Student: The site features a histidine on one of the target's helices. What are the molecules involved?

Tutor: The target is a MADS-box domain-containing protein from seed plants, and the binder is an antibody Fv. Every structure and outcome here is computed by a model, with nothing measured experimentally.

Student: These are the sequences, numbered sequentially along each chain.

Target: MGRGKIEIKRIEDRTNRQVTFSKRRTGLLKKAHELSILCDAQLGLIVFSSSGKMYEYSNPPSRSVFLPFTSTH

Starting design: VH: EVQLQESGPSLVKPSQTLSLTCSVTGDSINSKGLSWIRKFPGNKLEYMGYITPGGITFYHPSLKSRISITRDTSKNQHYLQLSSVTTEDTATYYCANLLLVYWGEGTLVTVSA VL: DIVLTQSPATLSVTPGDSVSLSCRASQSINIILHWYQQKSHESPRLLIKYASDLESGIPSRFSGSGSGTDFTLSINSVETEDFGMYFCQQSLSSPYTFGGGTKLEIK

Structure prediction before any mutation:
């Protein structure tokens, strides 16, 4: 199913925010993986949850790519 | 529709170079990047390596000294070369697109004296 | 190398049974785990991508679940055309690897 036009606004419900974050983060990972495989792209992806949990993906795996991004906030 | 077909000799002598061609018809994006996979007797699959649309290759470390994956984009053909073969290289060889959605029919290569 | 361990090695069932096939990764691969079917004298066929996404044209009796290190392929009400080999495959980290396979056979 294609994505329709969506009004972007803050999700007020805590449980709904957590579910939406998880789903969208997974979709972002799939797109990053596809981009790295199909388009010969080098990329890094770092996402922090609102609780500060870090999720990361890179291709190729490279510590030098991510060293500047290991501390935020 | 994307179609892939492997071709090459079915019998290779030890110490020689195994050379296979994958011919791709249909989607031109799939003809630019390609994967090679082999299936040993006993149903073990090995992802041998691939070439990206940009021409960058990635090889299984155990094959790195013996494998070469190349292509001719004007002919929509990809090539696998595996040097210094032994009987342990006897397998069915497949080409497939990078996401492993479209596979060739496979070709059995036997390495025997 | 990321090792994928499939179990059981062989699963004997009667058509109509529901079954689950296991794939366990030696380290986390997130959801970057794909399932393939291979029948005798055929090439592998993609069933499930990214742990749970059903490939177009694959019957809905197939489903996938899991993340991290533990993954499951489920077949609800096995049909006679489903017998053959099943492989999991990871493409998170090079070298990409396959599991050892599960043979689904008629009891």
């Amino acid at each position: 199913m294609g994505r329709g036009k969506i009004e972007i606004k803050r999700i007020e419900d805590r449980t709904n925010r957590q579910v939406t974050f998880s789903k969208r983060r997974t979709g972002l990972l799939k797109k990053a993986h596809e981009l790295s495989i199909l388009c010969d792209a080098q990329l890094g992806l770092i996402v922090f949850s609102s609780s500060g949990k870090m999720y990361e993906y890179s291709n190729p795996p490279s510590r030098s790519v991510f060293l500047p991004f290991t501390s935020t906030h | 529709e994307v179609q892939l077909q492997e071709s090459g000799p079915s019998l290779v002598k030890p110490s020689q170079t195994l050379s296979l061609t994958c011919s791709v018809t249909g989607d031109s994006i799939n003809s630019k990047g390609l994967s090679w996979i082999r299936k040993f007797p006993g149903n073990k699959l090995e992802y041998m390596g691939y070439i990206t649309p940009g021409g960058i290759t990635f090889y299984h470390p155990s094959l790195k000294s013996r494998i070469s994956i190349t292509r001719d984009t004007s002919k929509n053909q990809h090539y696998l070369q595996l040097s210094s073969v032994t009987t342990e290289d006897t397998a069915t060889y497949y080409c497939a697109n990078l996401l492993l959605v479209y596979w060739g029919e496979g070709t059995l290569v036997t390495v025997s004296a | 190398d990321i090792v994928l361990t499939q179990s059981p090695a062989t699963l004997s069932v009667t058509p109509g049974d529901s079954v689950s096939l296991s794939c366990r990764a030696s380290q986390s691969i997130n959801i970057i785990l794909h399932w393939y079917q291979q029948k005798s004298h055929e090439s592998p066929r993609l069933l499930i991508k990214y742990a749970s996404d059903l490939e177009s044209g694959i019957p809905s009796r197939f489903s996938g679940s899991g993340s991290g290190t533990d993954f499951t392929l489920s077949i609800n009400s096995v049909e006679t055309e489903d017998f053959g080999m099943y492989f999991c495959q990871q493409s998170l980290s090079s070298p990409y690897t396959f599991g050892g396979g599960t043979k689904l056979e008629i009891k």

Tutor: Binder residues carry VH or VL, and unlabelled ones, like that histidine, His33, are the target's. Each step is compared with the template, the best design so far.

Student: Take leucine in place of VH Ile56, which packs on Asp40, with arginine in place of VL Ile31, which packs on Leu29 and Lys30.

Tutor: Predicted affinity decreases sharply, and no reliable pose emerges. Arginine may be repelled by Lys30, but either substitution could be responsible.

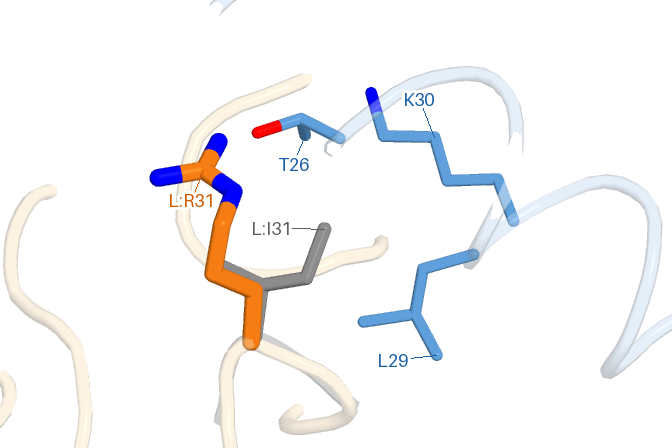
Arginine in place of VL Ile31 near Thr26, Leu29 and Lys30, with the old side chain gray, the new orange and the target blue. The close-ups each come from a single predicted structure, whose polar contacts are dashed; a bond that most other predictions lack is treated as absent in the text.

Student: What about serine in place of VL Asn30, which rests on Leu29, and leucine in place of VL Pro95, which has no steady contact?

Tutor: Predicted binding is about level, so the template stays. Serine only grazes Leu29, and leucine makes no lasting contact. VL Ile31 gains Thr26, perhaps offsetting the loss of VH Pro53 from Leu38 and VL Tyr96 from Ile37.

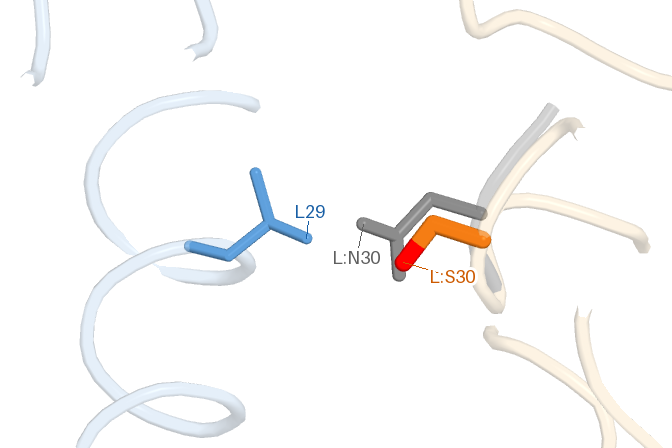
Serine in place of VL Asn30, beside Leu29.

Student: And valine in place of VL Tyr96, which packs on Ile37?

Tutor: It underperforms in silico, leaving the pose uncertain. Valine is probably too short to cover Ile37.

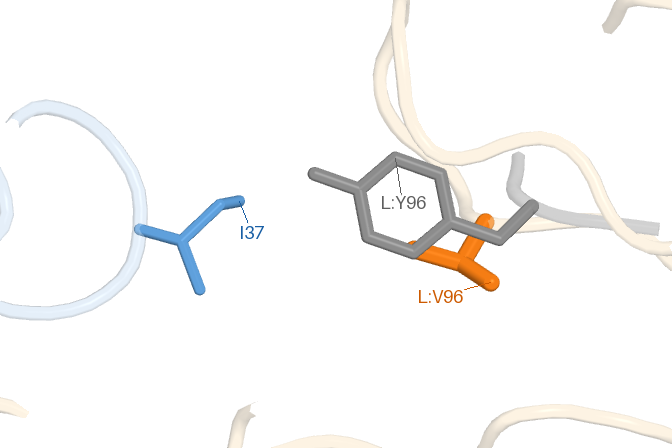
Valine in place of VL Tyr96, with Ile37.

Student: VL Tyr50 packs on Lys30 and His33 and hydrogen-bonds to His33. What does glutamate do in its place?

Tutor: It is predicted to destabilize the complex severely, and the model cannot place the binder with confidence. A possible charge pair with Lys30 apparently cannot replace the ring and hydroxyl.

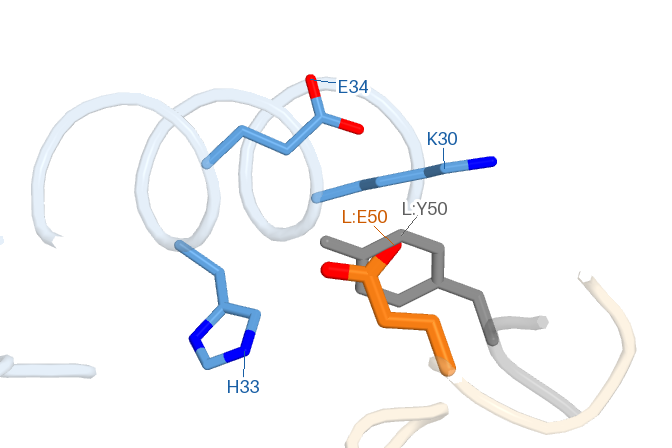
Glutamate in place of VL Tyr50, near Lys30, His33 and Glu34.

Student: How about glutamine in place of VL Asp53, which forms a salt bridge with Lys30?

Tutor: That is predicted to bind worse. The pose becomes doubtful, plausibly because a neutral amide cannot keep the bridge.

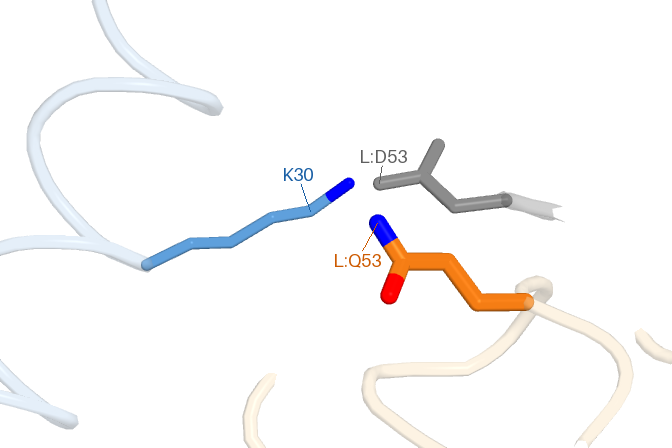
Glutamine in place of VL Asp53, with Lys30.

Student: Consider methionine in place of VL Ile32, which packs on His33 and Tyr57, plus leucine in place of VL Tyr50, His33's hydrogen-bond partner.

Tutor: The pair underperforms badly in silico, without a dependable pose. Leucine cannot make that hydrogen bond, though methionine may contribute too.

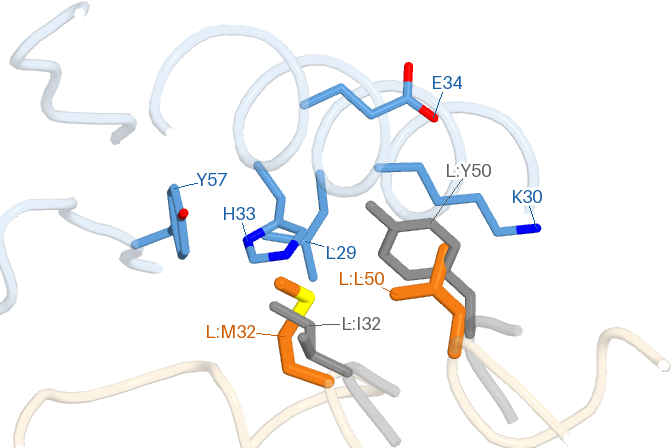
Methionine in place of VL Ile32 and leucine in place of VL Tyr50, amid Leu29, Lys30, His33, Glu34 and Tyr57.

Student: VH Gly54 just brushes Asp40. What happens with alanine in its place?

Tutor: Predicted affinity is essentially unchanged, and the template stands. Alanine makes no steady contact, and VH Thr52 loses its hydrogen bond to Asp40, seemingly at little cost.

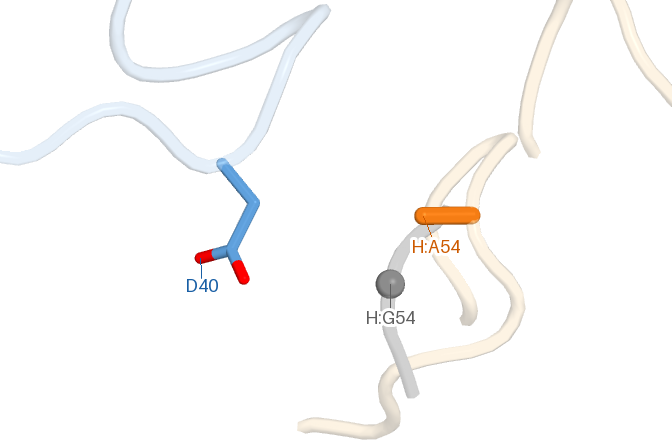
Alanine in place of VH Gly54, near Asp40.

Student: And asparagine in place of VL Asp53, Lys30's partner, with phenylalanine in place of VL Tyr96, against Ile37?

Tutor: Predicted affinity decreases, and the docking is unclear. Losing the charge fits the glutamine result, but the missing hydroxyl could also matter.

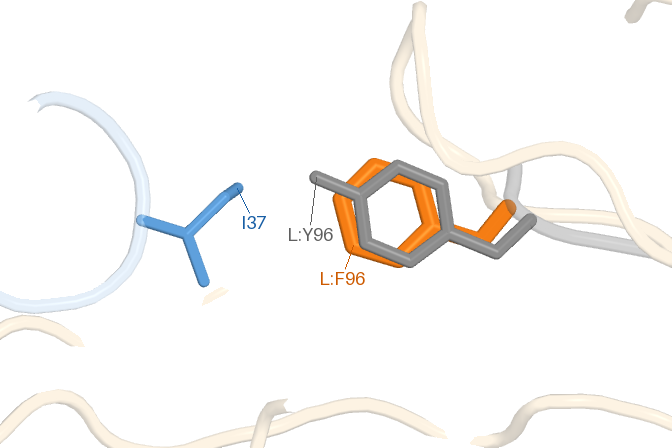
Phenylalanine in place of VL Tyr96, with Ile37.

Student: What about arginine in place of VH Ile56, which lies against Asp40?

Tutor: It outperforms the template in silico and takes over that role. Arginine forms a salt bridge with Asp40, whose carboxylate likely prefers a positive neighbour to a hydrocarbon.

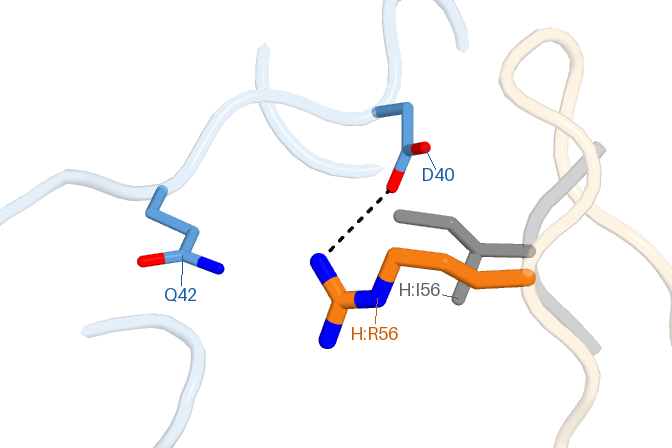
Arginine in place of VH Ile56, near Asp40 and Gln42.

Student: Take isoleucine in place of VH Leu99, which packs on Ile37 and Leu38, and lysine in place of VL Tyr50, against Lys30 and His33.

Tutor: Together they are predicted to bind far worse, with no trustworthy pose. Losing the tyrosine could account for that, so isoleucine's effect is unknown.

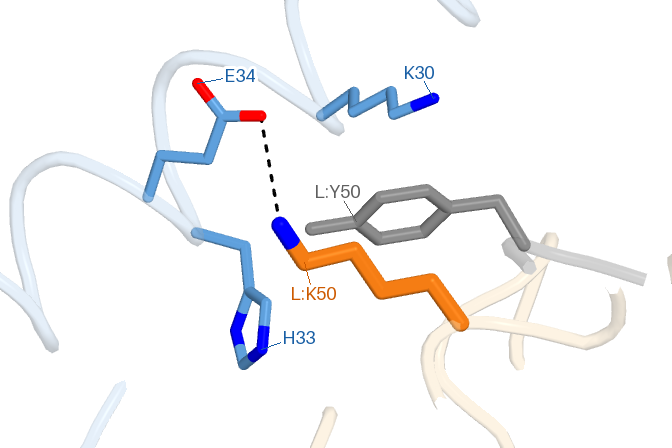
Lysine in place of VL Tyr50, near Lys30, His33 and Glu34.

Student: How does histidine in place of VL Tyr50 fare at the same Lys30 and His33 contacts?

Tutor: Predicted affinity decreases steeply, and the pose is unresolved. A smaller ring presumably lacks tyrosine's reach for both packing and hydrogen bonding.

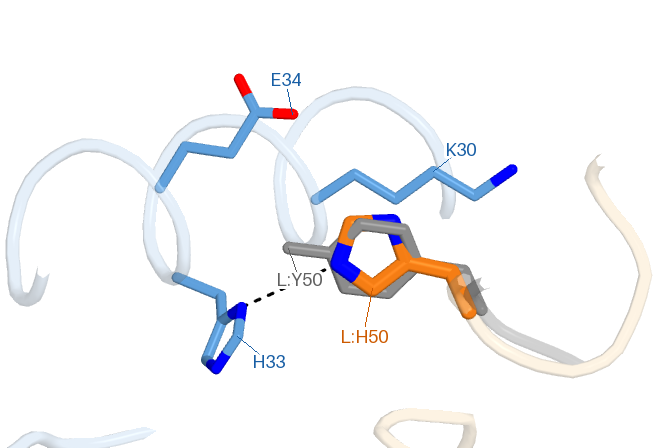
Histidine in place of VL Tyr50, near Lys30, His33 and Glu34.

Student: What of valine in place of VH Pro53, which packs on Leu38, and threonine in place of VH Gly54, now without steady contact?

Tutor: They are predicted to stabilize the complex, and both enter the template. Valine touches Leu38 and Cys39, while threonine packs on Asp40 and hydrogen-bonds to it, which alanine could not. Either or both may explain the gain.

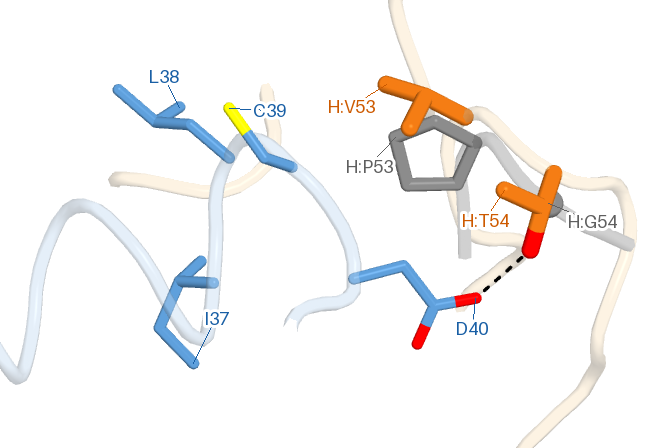
Valine in place of VH Pro53 and threonine in place of VH Gly54, along Ile37, Leu38, Cys39 and Asp40.

Student: VL Ser91 hydrogen-bonds to His33, partly through backbone, and VL Leu92 packs on Tyr57. Suppose arginine is in place of the serine and aspartate in place of the leucine?

Tutor: That design is predicted to bind much worse. Arginine keeps only the backbone bond, and aspartate scarcely reaches Tyr57. Both losses may count.

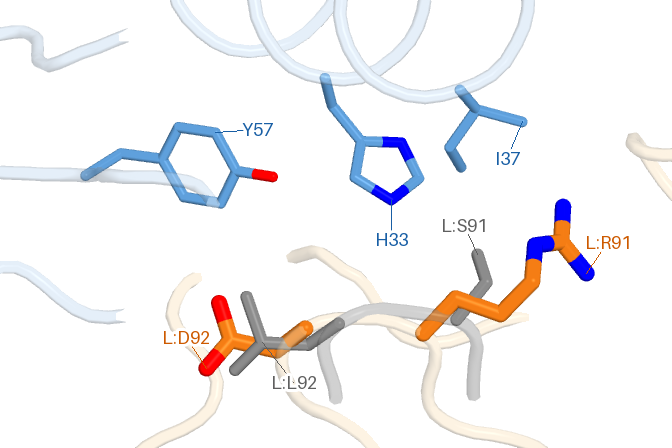
Arginine in place of VL Ser91 and aspartate in place of VL Leu92, with His33, Ile37 and Tyr57.

Student: And phenylalanine in place of VH Leu98, which packs on Ile37?

Tutor: In silico it underperforms by a wide margin. Phenylalanine still meets Ile37, but VH Val53 loses Leu38, VL Ile31 loses Leu29 and VL Ile32 loses Tyr57. The bulkier ring may shift the whole binder.

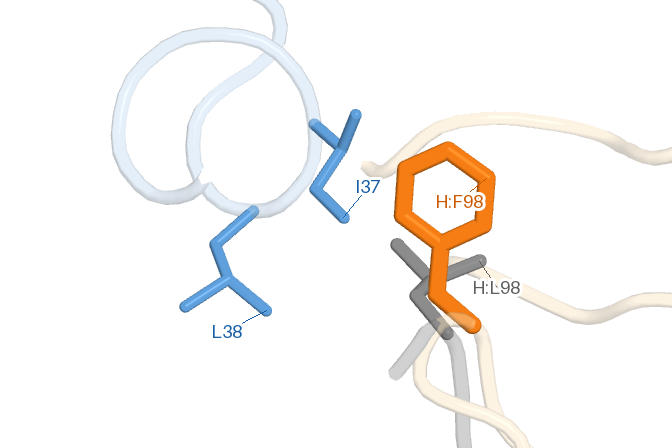
Phenylalanine in place of VH Leu98, beside Ile37 and Leu38.

Student: How about glycine in place of VH Ser31, which has no steady contact, and isoleucine in place of VH Arg56, bridged to Asp40?

Tutor: The pair is predicted to destabilize the complex. Glycine stays out of contact, isoleucine hardly meets Asp40, and VH Val53 leaves Leu38. The lost bridge is the likelier cause, given arginine's earlier gain alone.

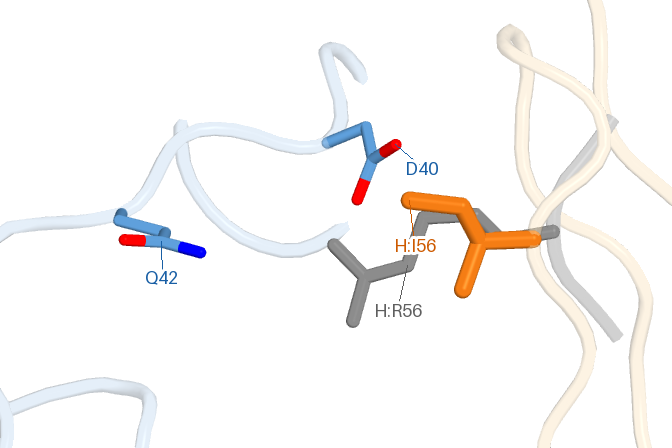
Isoleucine in place of VH Arg56, near Asp40 and Gln42.

Student: Consider asparagine in place of VH Arg56, Asp40's partner, with histidine in place of VL Tyr50, which now touches Glu34 besides Lys30 and His33.

Tutor: Predicted affinity decreases greatly, and no convincing pose appears. Histidine alone already had a large cost, so asparagine's share is unclear.

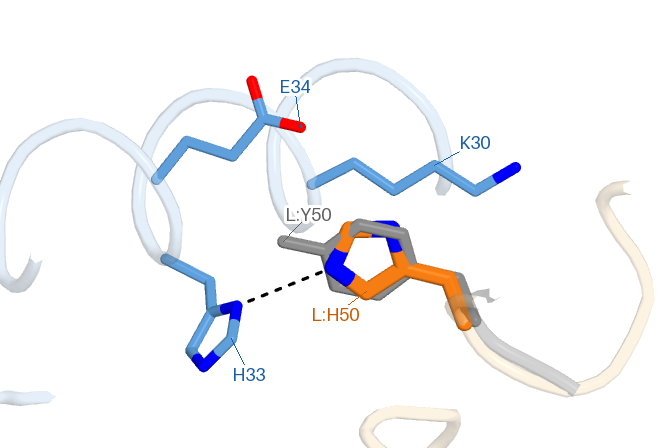
Histidine in place of VL Tyr50, beside Lys30, His33 and Glu34.

Student: What about leucine in place of VL Asn30, on Leu29, and tyrosine in place of VL Leu92, on Tyr57?

Tutor: This is predicted to bind better and becomes the template. Leucine spans Leu29 and Tyr57, and the new tyrosine packs on Tyr57. Fuller hydrophobic coverage may be why, though neither substitution is isolated.

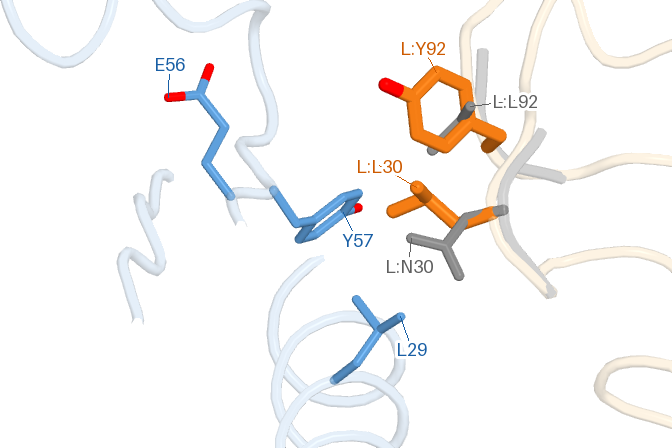
Leucine in place of VL Asn30 and tyrosine in place of VL Leu92, with Leu29, Glu56 and Tyr57.

Student: Which design is best overall?

Tutor: That one, carrying VH Val53, VH Thr54, VH Arg56, VL Leu30 and VL Tyr92. It is predicted to bind far better than the start, with moderate confidence in the interface.

Final design: VH: EVQLQESGPSLVKPSQTLSLTCSVTGDSINSKGLSWIRKFPGNKLEYMGYITVTGRTFYHPSLKSRISITRDTSKNQHYLQLSSVTTEDTATYYCANLLLVYWGEGTLVTVSA VL: DIVLTQSPATLSVTPGDSVSLSCRASQSILIILHWYQQKSHESPRLLIKYASDLESGIPSRFSGSGSGTDFTLSINSVETEDFGMYFCQQSYSSPYTFGGGTKLEIK

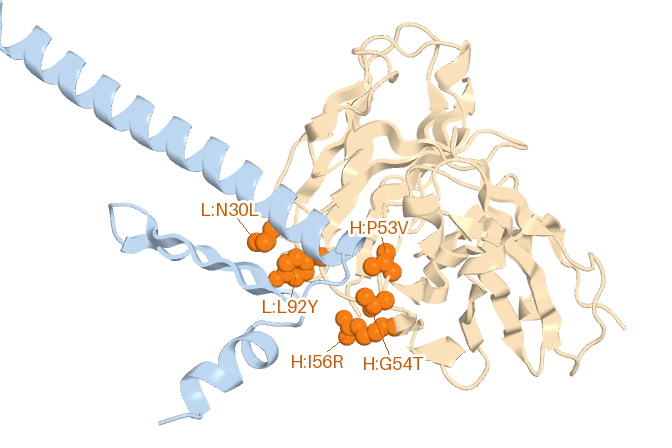
The final complex, with the target pale blue, the binder pale orange and side chains that differ from the start as orange spheres.

Student: So what does this target want from a binder?

Tutor: The predictions favor tyrosine at VL 50 and serine at VL 91 hydrogen-bonding to His33, with opposite charges on either side: VL Asp53 for Lys30 and VH Arg56 for Asp40. Threonines at VH 52 and 54 also bond to Asp40.

Hydrophobic packing carries the rest. VH Val53, VH Leu98, VH Leu99 and VL Tyr96 cover the Ile37 and Leu38 patch, while VL Leu30, VL Ile31, VL Ile32 and VL Tyr92 cover Leu29 and Tyr57.

The predictions argue against replacing VL Tyr50, neutralizing either salt bridge, shrinking VL Tyr96 or enlarging VH Leu98. Less certainly, since those substitutions come in pairs, they disfavor new charges at VL 31, 91 and 92.